# Fitting an antibody to a helix-turn-helix protein

A charged helical surface poses a chemical problem: a binder must replace the water around each polar group it covers while fitting the nonpolar patches in between. Here the target is a helix-turn-helix domain-containing protein from Streptomycetaceae, and the binder is an antibody Fv. All structures, and all judgments of whether a mutation strengthens, weakens or maintains binding, are computed rather than measured.

Target: MDIPEVAQAAALAEVAKLGHDRGELLRQADELLTRIKPAAVKAVQAGAGRNRVRELAGVSTTLWYEWLDEAGIQVRPRAAKKTATKKATTSRKRETS

Starting design: VH: EVQLQQSGAELVKPGASVKLSCTASGFTITDVAMHWVKQRPEQGLEWIGRINPGSGKTKYDPKFQGKATITADTSSNSAYLQLSSLTSEDTAVYYCSRVYGGVPFDYWGQGTLVTVSA VL: DIQMTQSPSSLSASLGGKVTITCKASQDIHPSIAWYQHKPGKGPRLLIHEDLTLAPGIPSRFSGSGSGRDYSFSISNLEPEDIATYYCLQTAKGHTFGGGTKLEIK

Computed backbone of the complex, before any changes:
């Protein structure tokens, strides 16, 4: 019991230190993200390529489209291709069932 | 001129649902994000959620998940807020607004009072 | 989630004077803050948006300052039309309004 309690206390102290250090780095990254978001929206408004801006911002596609949706920036639809592919796929599935 | 015209005041009973409208003029709602904001007396302003009418995507504050449903009708250039299972906590003025080009809430509707009373 | 603490909740000042309202965020939100004027029976009016930019048509006696977590909004040369409630809004992560400040003019 004595050895496990000393080892446990030491292990918990290391977890706490590393967890704190990681938390601080995540906080700093989150603060940068607050500045990146409006800069990225501004770049898109100025005509920069959307995929290029997302890559420079280093954000997921999910977060990127949330930023664009929130900002009221219309995402150009791929409707011509997607609509045709979707209609064909839907028709085949309905026919085979 | 950009304008957002909201539907008239509502007096409704607990447990009912209500659907509020917000009609835009001076712009096309598919060019913006349409947002809804709640104001209770002495509580200030709370964001409810948004719709991007161009993509059809919505997002809600977690407090309003299951309470609020936001839709848009591009043919009438209108956004809607439906509130379900009404309680006295839903008594408030509800505003619509827009986000255009990343400028937050540059124009607002006049507000719609919803009163939930037995 | 980002919390916004706005103070004071109310204040009173004289015509021609100057007032300052503050908002403190729970984390860095720069430059994503906006300020609104709200009068009874109307929708709020945008005064200042991100990077402390005056909205179109807003007189320069309205101003914003601050960075990081700490922001101030000032009205100089107070006029009777400035009687209203003022709100800050953060848009860095979601949308959070400050609690509001009622301004009265004596």
């Amino acid at each position: 019991m004595d050895i496990p309690e000393v080892a446990q206390a030491a292990a918990l102290a290391e977890v706490a230190k590393l967890g704190h250090d990681r938390g601080e780095l995540l906080r700093q990254a989150d603060e940068l993200l607050t500045r990146i978001k409006p800069a990225a929206v501004k770049a898109v408004q100025a005509g920069a390529g959307r995929n290029r801006v997302r890559e420079l911002a280093g954000v997921s596609t999910t977060l990127w489209y949330e930023w664009l949706d929130e900002a009221g920036i219309q995402v150009r639809p791929r409707a011509a291709k997607k609509t045709a592919t979707k209609k064909a796929t839907t028709s085949r599935k309905r026919e085979t069932s | 001129e950009v304008q957002l015209q909201q539907s008239g005041a509502e007096l409704v009973k607990p447990g009912a649902s209500v659907k509020l409208s917000c009609t835009a003029s001076g712009f096309t709602i598919t060019d913006v994000a349409m947002h809804w904001v709640k104001q209770r007396p002495e509580q200030g302003l709370e964001w409810i959620g948004r719709i991007n009418p161009g993509s059809g995507k919505t997002k809600y504050d977690p407090k309003f998940q299951g309470k609020a449903t936001i839709t848009a009708d591009t043919s009438s250039n209108s956004a809607y807020l439906q509130l379900s299972s009404l309680t006295s906590e839903d008594t408030a003025v509800y505003y619509c607004s827009r986000v255009y080009g990343g400028v937050p809430f540059d124009y607002w509707g006049q507000g719609t009072l919803v009163t939930v009373s037995a | 989630d980002i919390q916004m603490t706005q103070s004071p909740s109310s204040l009173s000042a004289s015509l021609g004077g100057k007032v300052t309202i503050t908002c403190k965020a729970s984390q860095d939100i720069h430059p994503s803050i906006a300020w609104y004027q709200h009068k009874p029976g109307k929708g709020p009016r945008l005064l200042i948006h991100e990077d402390l930019t005056l909205a179109p048509g807003i007189p320069s006696r309205f101003s914003g300052s601050g960075s990081g977590r700490d922001y101030s909004f000032s009205i100089s040369n107070l006029e009777p039309e400035d009687i209203a409630t003022y709100y800050c809004l953060q848009t860095a992560k979601g949308h959070t309004f400050g609690g509001g400040t009622k301004l009265e003019i004596k």

Numbering runs sequentially along each chain. Initially the heavy chain faces target E66, D69, E70 and A71, while the light chain meets target E31, T34, K37 and P38. Each step modifies the best design so far, called the baseline.

## Around the acidic patch

Would heavy-chain K to R at position 57 beat the starting design?

Result: Most likely, yes; predicted binding improves. Both residues at this CDR-H2 position form a salt bridge with target D69, but arginine also rests against target Y65, plausibly helped by its broad, flat guanidinium group. Heavy-chain S55 gains a hydrogen bond to target D69, while light-chain H95 loses one to target E70. This becomes the baseline.

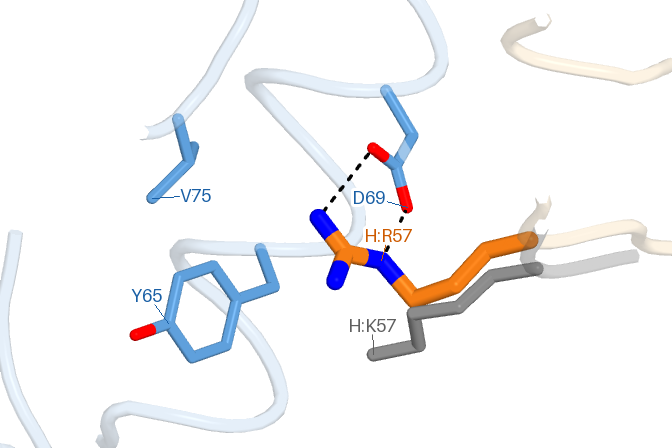
Heavy-chain K to R at position 57, with the old side chain gray, the new one orange, and target Y65, D69 and V75 blue. Only one of the repeated predictions is pictured each time, with dashes for its possible hydrogen bonds; a bond that most other predictions lack is treated as absent in the text.

Are heavy-chain A to I at position 33 and K to F at position 59 a good idea?

Result: No, predicted binding drops, and the baseline stays. No reliable pose emerges. Isoleucine may crowd CDR-H1 where alanine grazes target D69, E70 and G72, and phenylalanine cannot keep lysine's salt bridge to target E66. Either could be responsible.

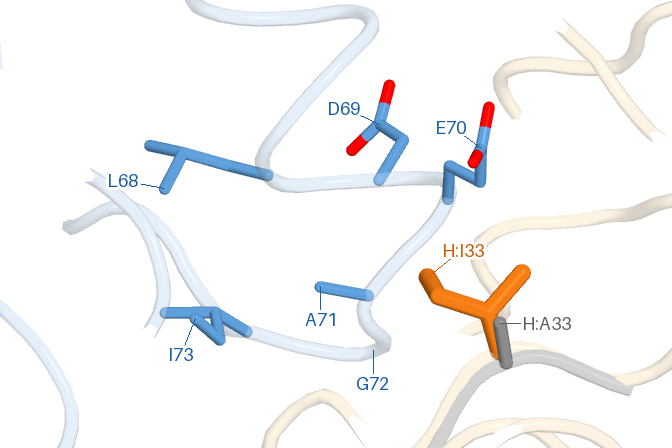
Heavy-chain A to I at position 33, overlaid on the earlier pose near target D69, E70 and G72.

What is the verdict on light-chain H to K at position 95?

Result: Neutral, with computed binding about unchanged. This CDR-L3 residue trades packing against target E70 for a salt bridge, whose attraction may only repay the cost of shedding water. The baseline keeps histidine.

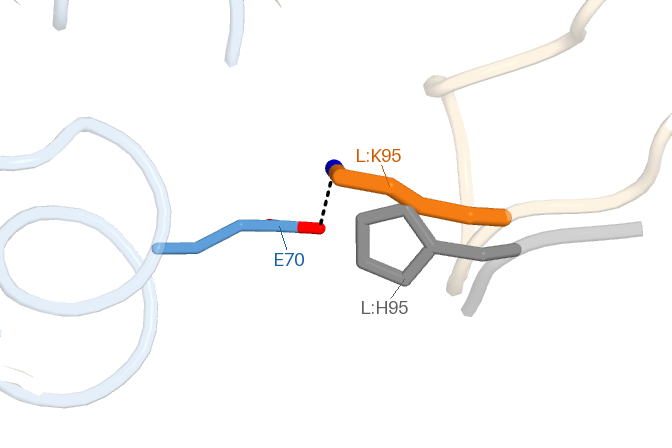
Light-chain H to K at position 95, beside target E70.

Should we worry about light-chain T to Q at position 53 with H to R at position 95?

Result: Yes, binding is predicted to worsen, so neither is kept. Position 53, in CDR-L2, makes no lasting target contact either way, and arginine lies against target E70 as histidine does. Heavy-chain S55 loses its hydrogen bond to target D69, while the heavy-chain V32 backbone gains one to target Q74. These contacts do not clearly explain the decline.

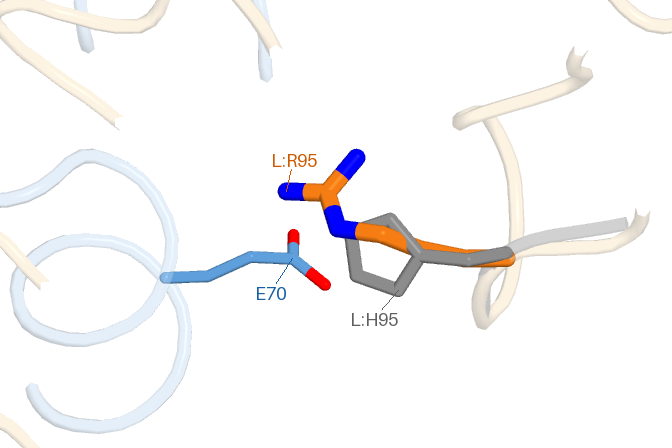
Light-chain H to R at position 95, beside target E70.

Does heavy-chain N to Y at position 52 compromise binding?

Result: Yes, modelled binding weakens, and asparagine stays. Tyrosine touches target D69 and G72 but lacks asparagine's hydrogen bond to D69. The pose shifts, and heavy-chain R50, S55 and R57 each lose a contact with that aspartate, suggesting that the ring disrupts a closely fitted CDR-H2 network.

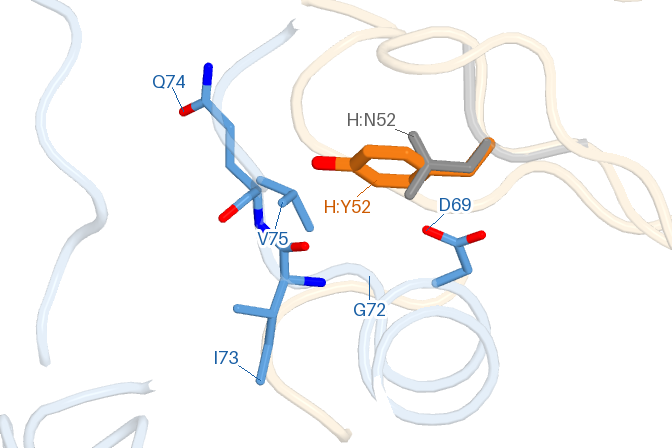
Heavy-chain N to Y at position 52 near target D69 and G72, with the old binder overlaid on the new pose.

## Across the two helices

If built, would heavy-chain A to Q at position 33 with V to I at position 99 outbind the baseline?

Result: Probably not; it is predicted to fall far short and is set aside. In the baseline, heavy-chain V99 in CDR-H3 rests on target A71, and A33 skims the neighboring target residues. Both mutations add bulk, so crowding is plausible, but there is no dependable pose to check.

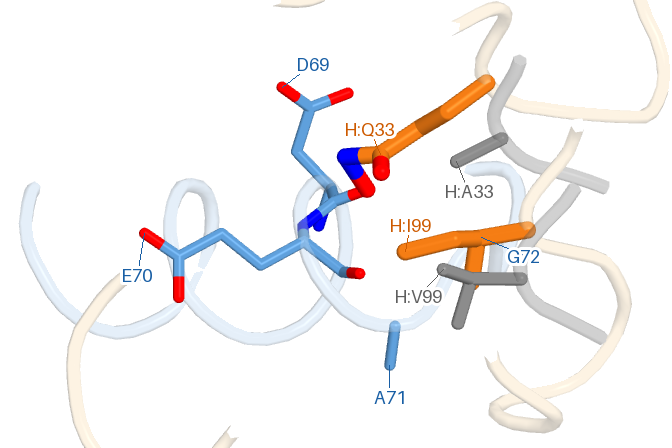
Heavy-chain A to Q at position 33 and V to I at position 99, near target D69, E70, A71 and G72.

Is light-chain A to R at position 92 a good or bad idea?

Result: Bad; predicted binding drops sharply, so alanine stays. It fits against target T34 while its backbone hydrogen-bonds to target K37. The variant cannot be placed confidently, but a long, positive side chain may well be too large here and unwelcome beside that lysine.

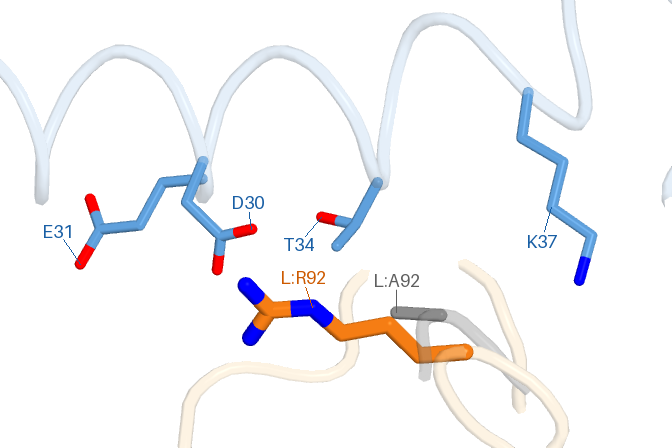
Light-chain A to R at position 92, near target D30, E31, T34 and K37.

How do heavy-chain A to G at position 33 and G to H at position 101 fare?

Result: Expected binding is about the same, and the baseline stands. Position 33 still only brushes the target. Histidine retains the backbone hydrogen bond to target A71, adds others to Q45 and G72, and leans on Q45. Losses elsewhere, including light-chain P31 against target P38 and light-chain A92 against target T34, may offset the gains in this step.

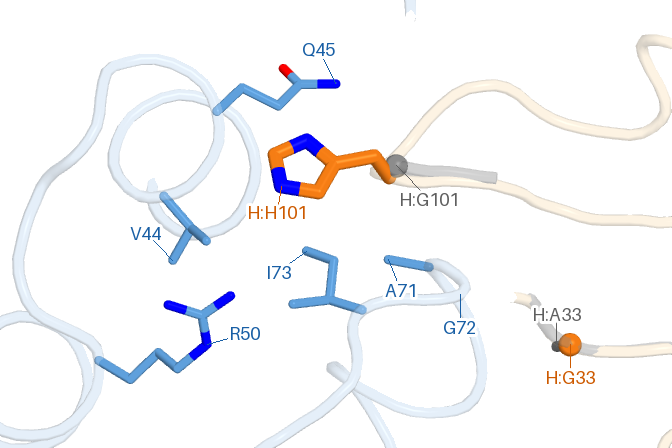
Heavy-chain G to H at position 101 and A to G at position 33 near target Q45, A71 and G72, with the old binder overlaid on the new pose.

Are heavy-chain R to W at position 57 and K to P at position 59 cause for concern?

Result: Yes, computed binding worsens, and both are dropped. Tryptophan lies against target E66 and D69, while proline makes no steady contact. The salt bridges from both positions disappear, and a new one between heavy-chain R50 and target D69 apparently cannot compensate. Proline might also strain the backbone.

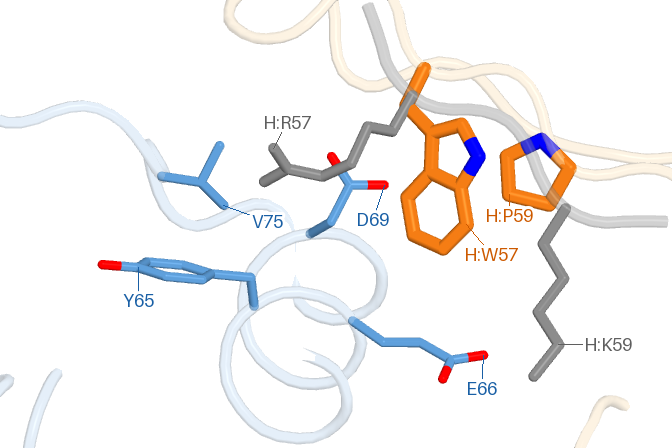
Heavy-chain R to W at position 57 and K to P at position 59, near target Y65, E66 and D69.

Does heavy-chain G to E at position 101 with light-chain S to N at position 32 impair binding?

Result: No, the pair strengthens predicted binding and enters the baseline. Glutamate keeps the backbone bond to target A71 and adds packing and a backbone hydrogen bond with target Q45. In CDR-L1, where serine hardly reaches target T34 and P38, the longer asparagine hydrogen-bonds to the T34 backbone and meets P38. Light-chain D28 also gains a salt bridge to target R35, though heavy-chain N52 loses its bond to target D69. This step cannot apportion the credit.

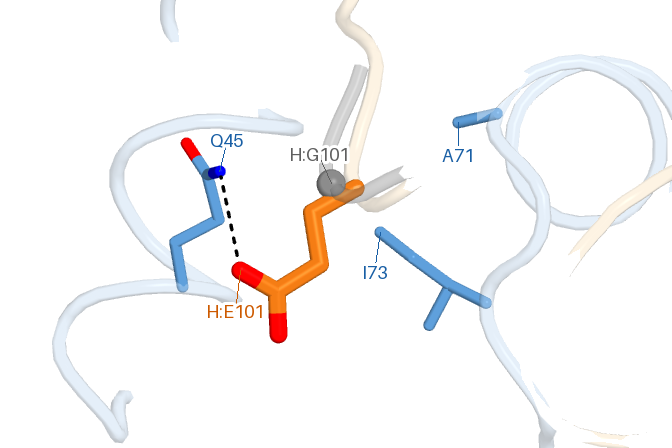
Heavy-chain G to E at position 101, near target Q45, A71 and I73.

Would heavy-chain R to Y at position 50 with light-chain T to V at position 91 beat this baseline?

Result: Probably not; modelled binding falls short, and neither is retained. Tyrosine covers target D69 and E70 as arginine does, but without a complementary charge. With valine, the backbone hydrogen bond from position 91 to target K37 disappears. Either change could matter, as could lost heavy-chain hydrogen bonds to target Q74.

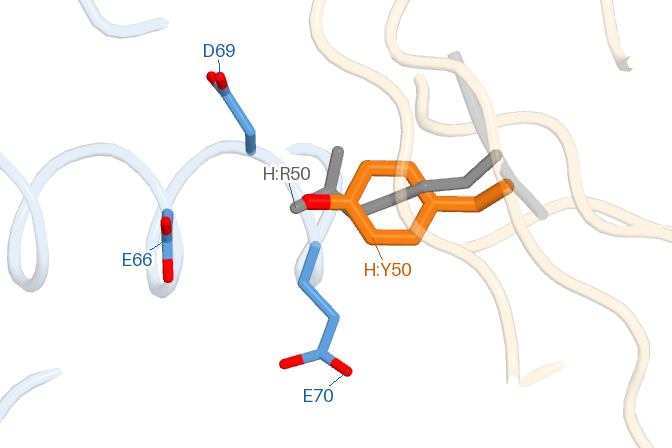
Heavy-chain R to Y at position 50, near target E66, D69 and E70.

## CDR-H3 and the CDR1 loops

Is it a good idea to pair heavy-chain E to G at position 101 with G to I at position 102?

Result: Yes, predicted affinity rises, and both carry forward. Position 101 releases target Q45 but keeps its backbone bond to target A71. Position 102 exchanges its own bond to A71 for packing against target P38, V41 and K42, while light-chain E50 gains a salt bridge to K42 and heavy-chain N52 regains its bond to target D69. Burying nonpolar surface is a likely explanation, though neither mutation is tested alone.

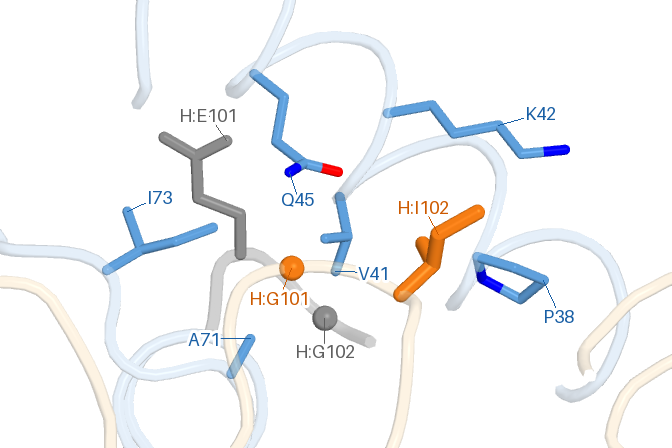
Heavy-chain G to I at position 102 and E to G at position 101, near target P38, V41, K42, Q45 and A71.

What is the verdict on heavy-chain G to K at position 101 with light-chain I to G at position 29?

Result: Unfavorable, with weaker predicted binding; the baseline holds. Lysine adds packing against target Q45, and position 29 remains at the fringe of contact. However, light-chain D28 loses its salt bridge to target R35, and light-chain P31 leaves target R35 and P38. Glycine may loosen CDR-L1, although lysine could also contribute.

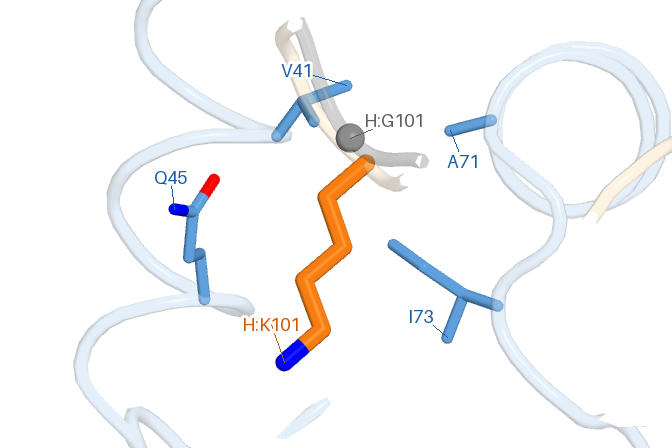
Heavy-chain G to K at position 101, near target V41, Q45 and A71.

Should heavy-chain T to I at position 30 worry us?

Result: No, it seems to leave computed binding alone. A backbone hydrogen bond to target Q74 gives way to a glancing contact, suggesting that this bond contributes little. The baseline keeps threonine.

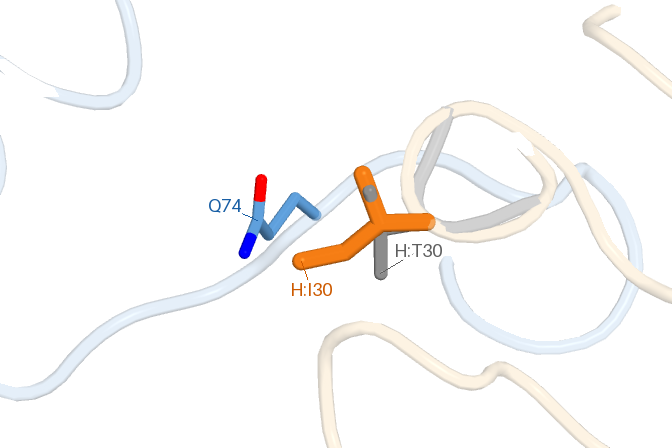
Heavy-chain T to I at position 30 beside target Q74, with the old binder overlaid on the new pose.

Does heavy-chain A to K at position 33 compromise binding?

Result: Yes, predicted binding suffers greatly, and alanine stays. Where alanine only skims the surface, lysine forms a salt bridge with target D69, hydrogen-bonds to its backbone and touches target G72. Yet heavy-chain R50 and N52 lose contacts with D69, and heavy-chain H35 loses its hydrogen bond to the target E70 backbone. Lysine appears to displace a better arrangement, consistent with the declines of both earlier pairs that enlarge this position.

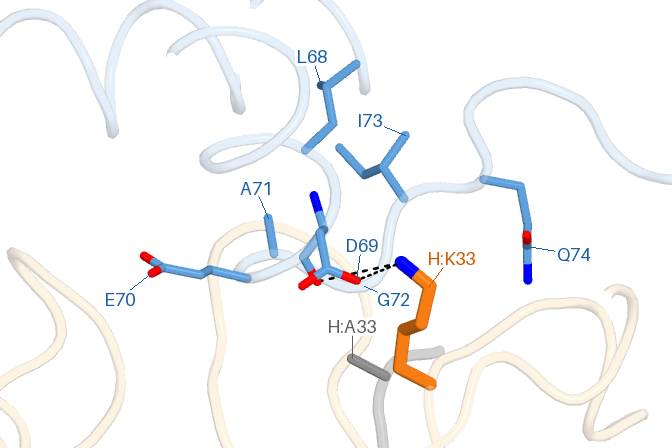
Heavy-chain A to K at position 33, near target D69, E70 and G72.

## The whole interface

The best design carries heavy-chain K to R at position 57, heavy-chain G to I at position 102 and light-chain S to N at position 32. It is predicted to bind far better than the start, with moderate confidence in the modelled interface.

Final design: VH: EVQLQQSGAELVKPGASVKLSCTASGFTITDVAMHWVKQRPEQGLEWIGRINPGSGRTKYDPKFQGKATITADTSSNSAYLQLSSLTSEDTAVYYCSRVYGIVPFDYWGQGTLVTVSA VL: DIQMTQSPSSLSASLGGKVTITCKASQDIHPNIAWYQHKPGKGPRLLIHEDLTLAPGIPSRFSGSGSGRDYSFSISNLEPEDIATYYCLQTAKGHTFGGGTKLEIK

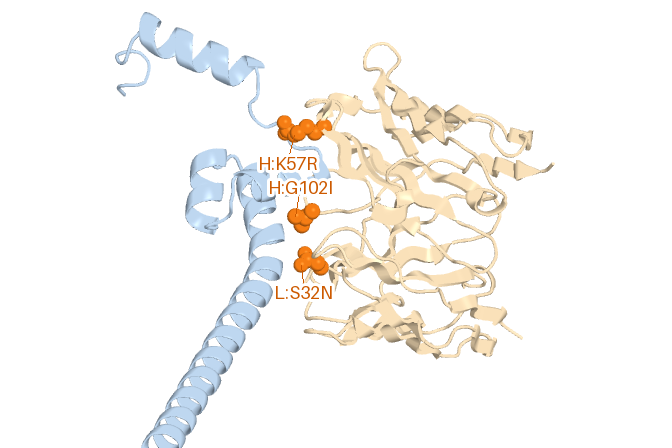
The final complex, with the target pale blue, the binder pale orange and side chains that differ from the start as orange spheres.

At target E66 and D69, the predictions favor positive heavy-chain residues at positions 50, 57 and 59, supported by the compact hydrogen-bonding side chains of N52 and S55. They favor nonpolar heavy-chain V99 against target A71 and heavy-chain I102 against target P38, V41 and K42, with glycine sufficient for the backbone bond at position 101. On the light chain, they favor an amide at position 32 reaching target T34, with T91 and a small A92 presenting their backbones to target K37.

They disfavor bulk at heavy-chain position 33, tyrosine at heavy-chain position 52 and arginine at light-chain position 92. An extra salt bridge offers no assured gain in predicted binding, especially if it disturbs the network around target D69.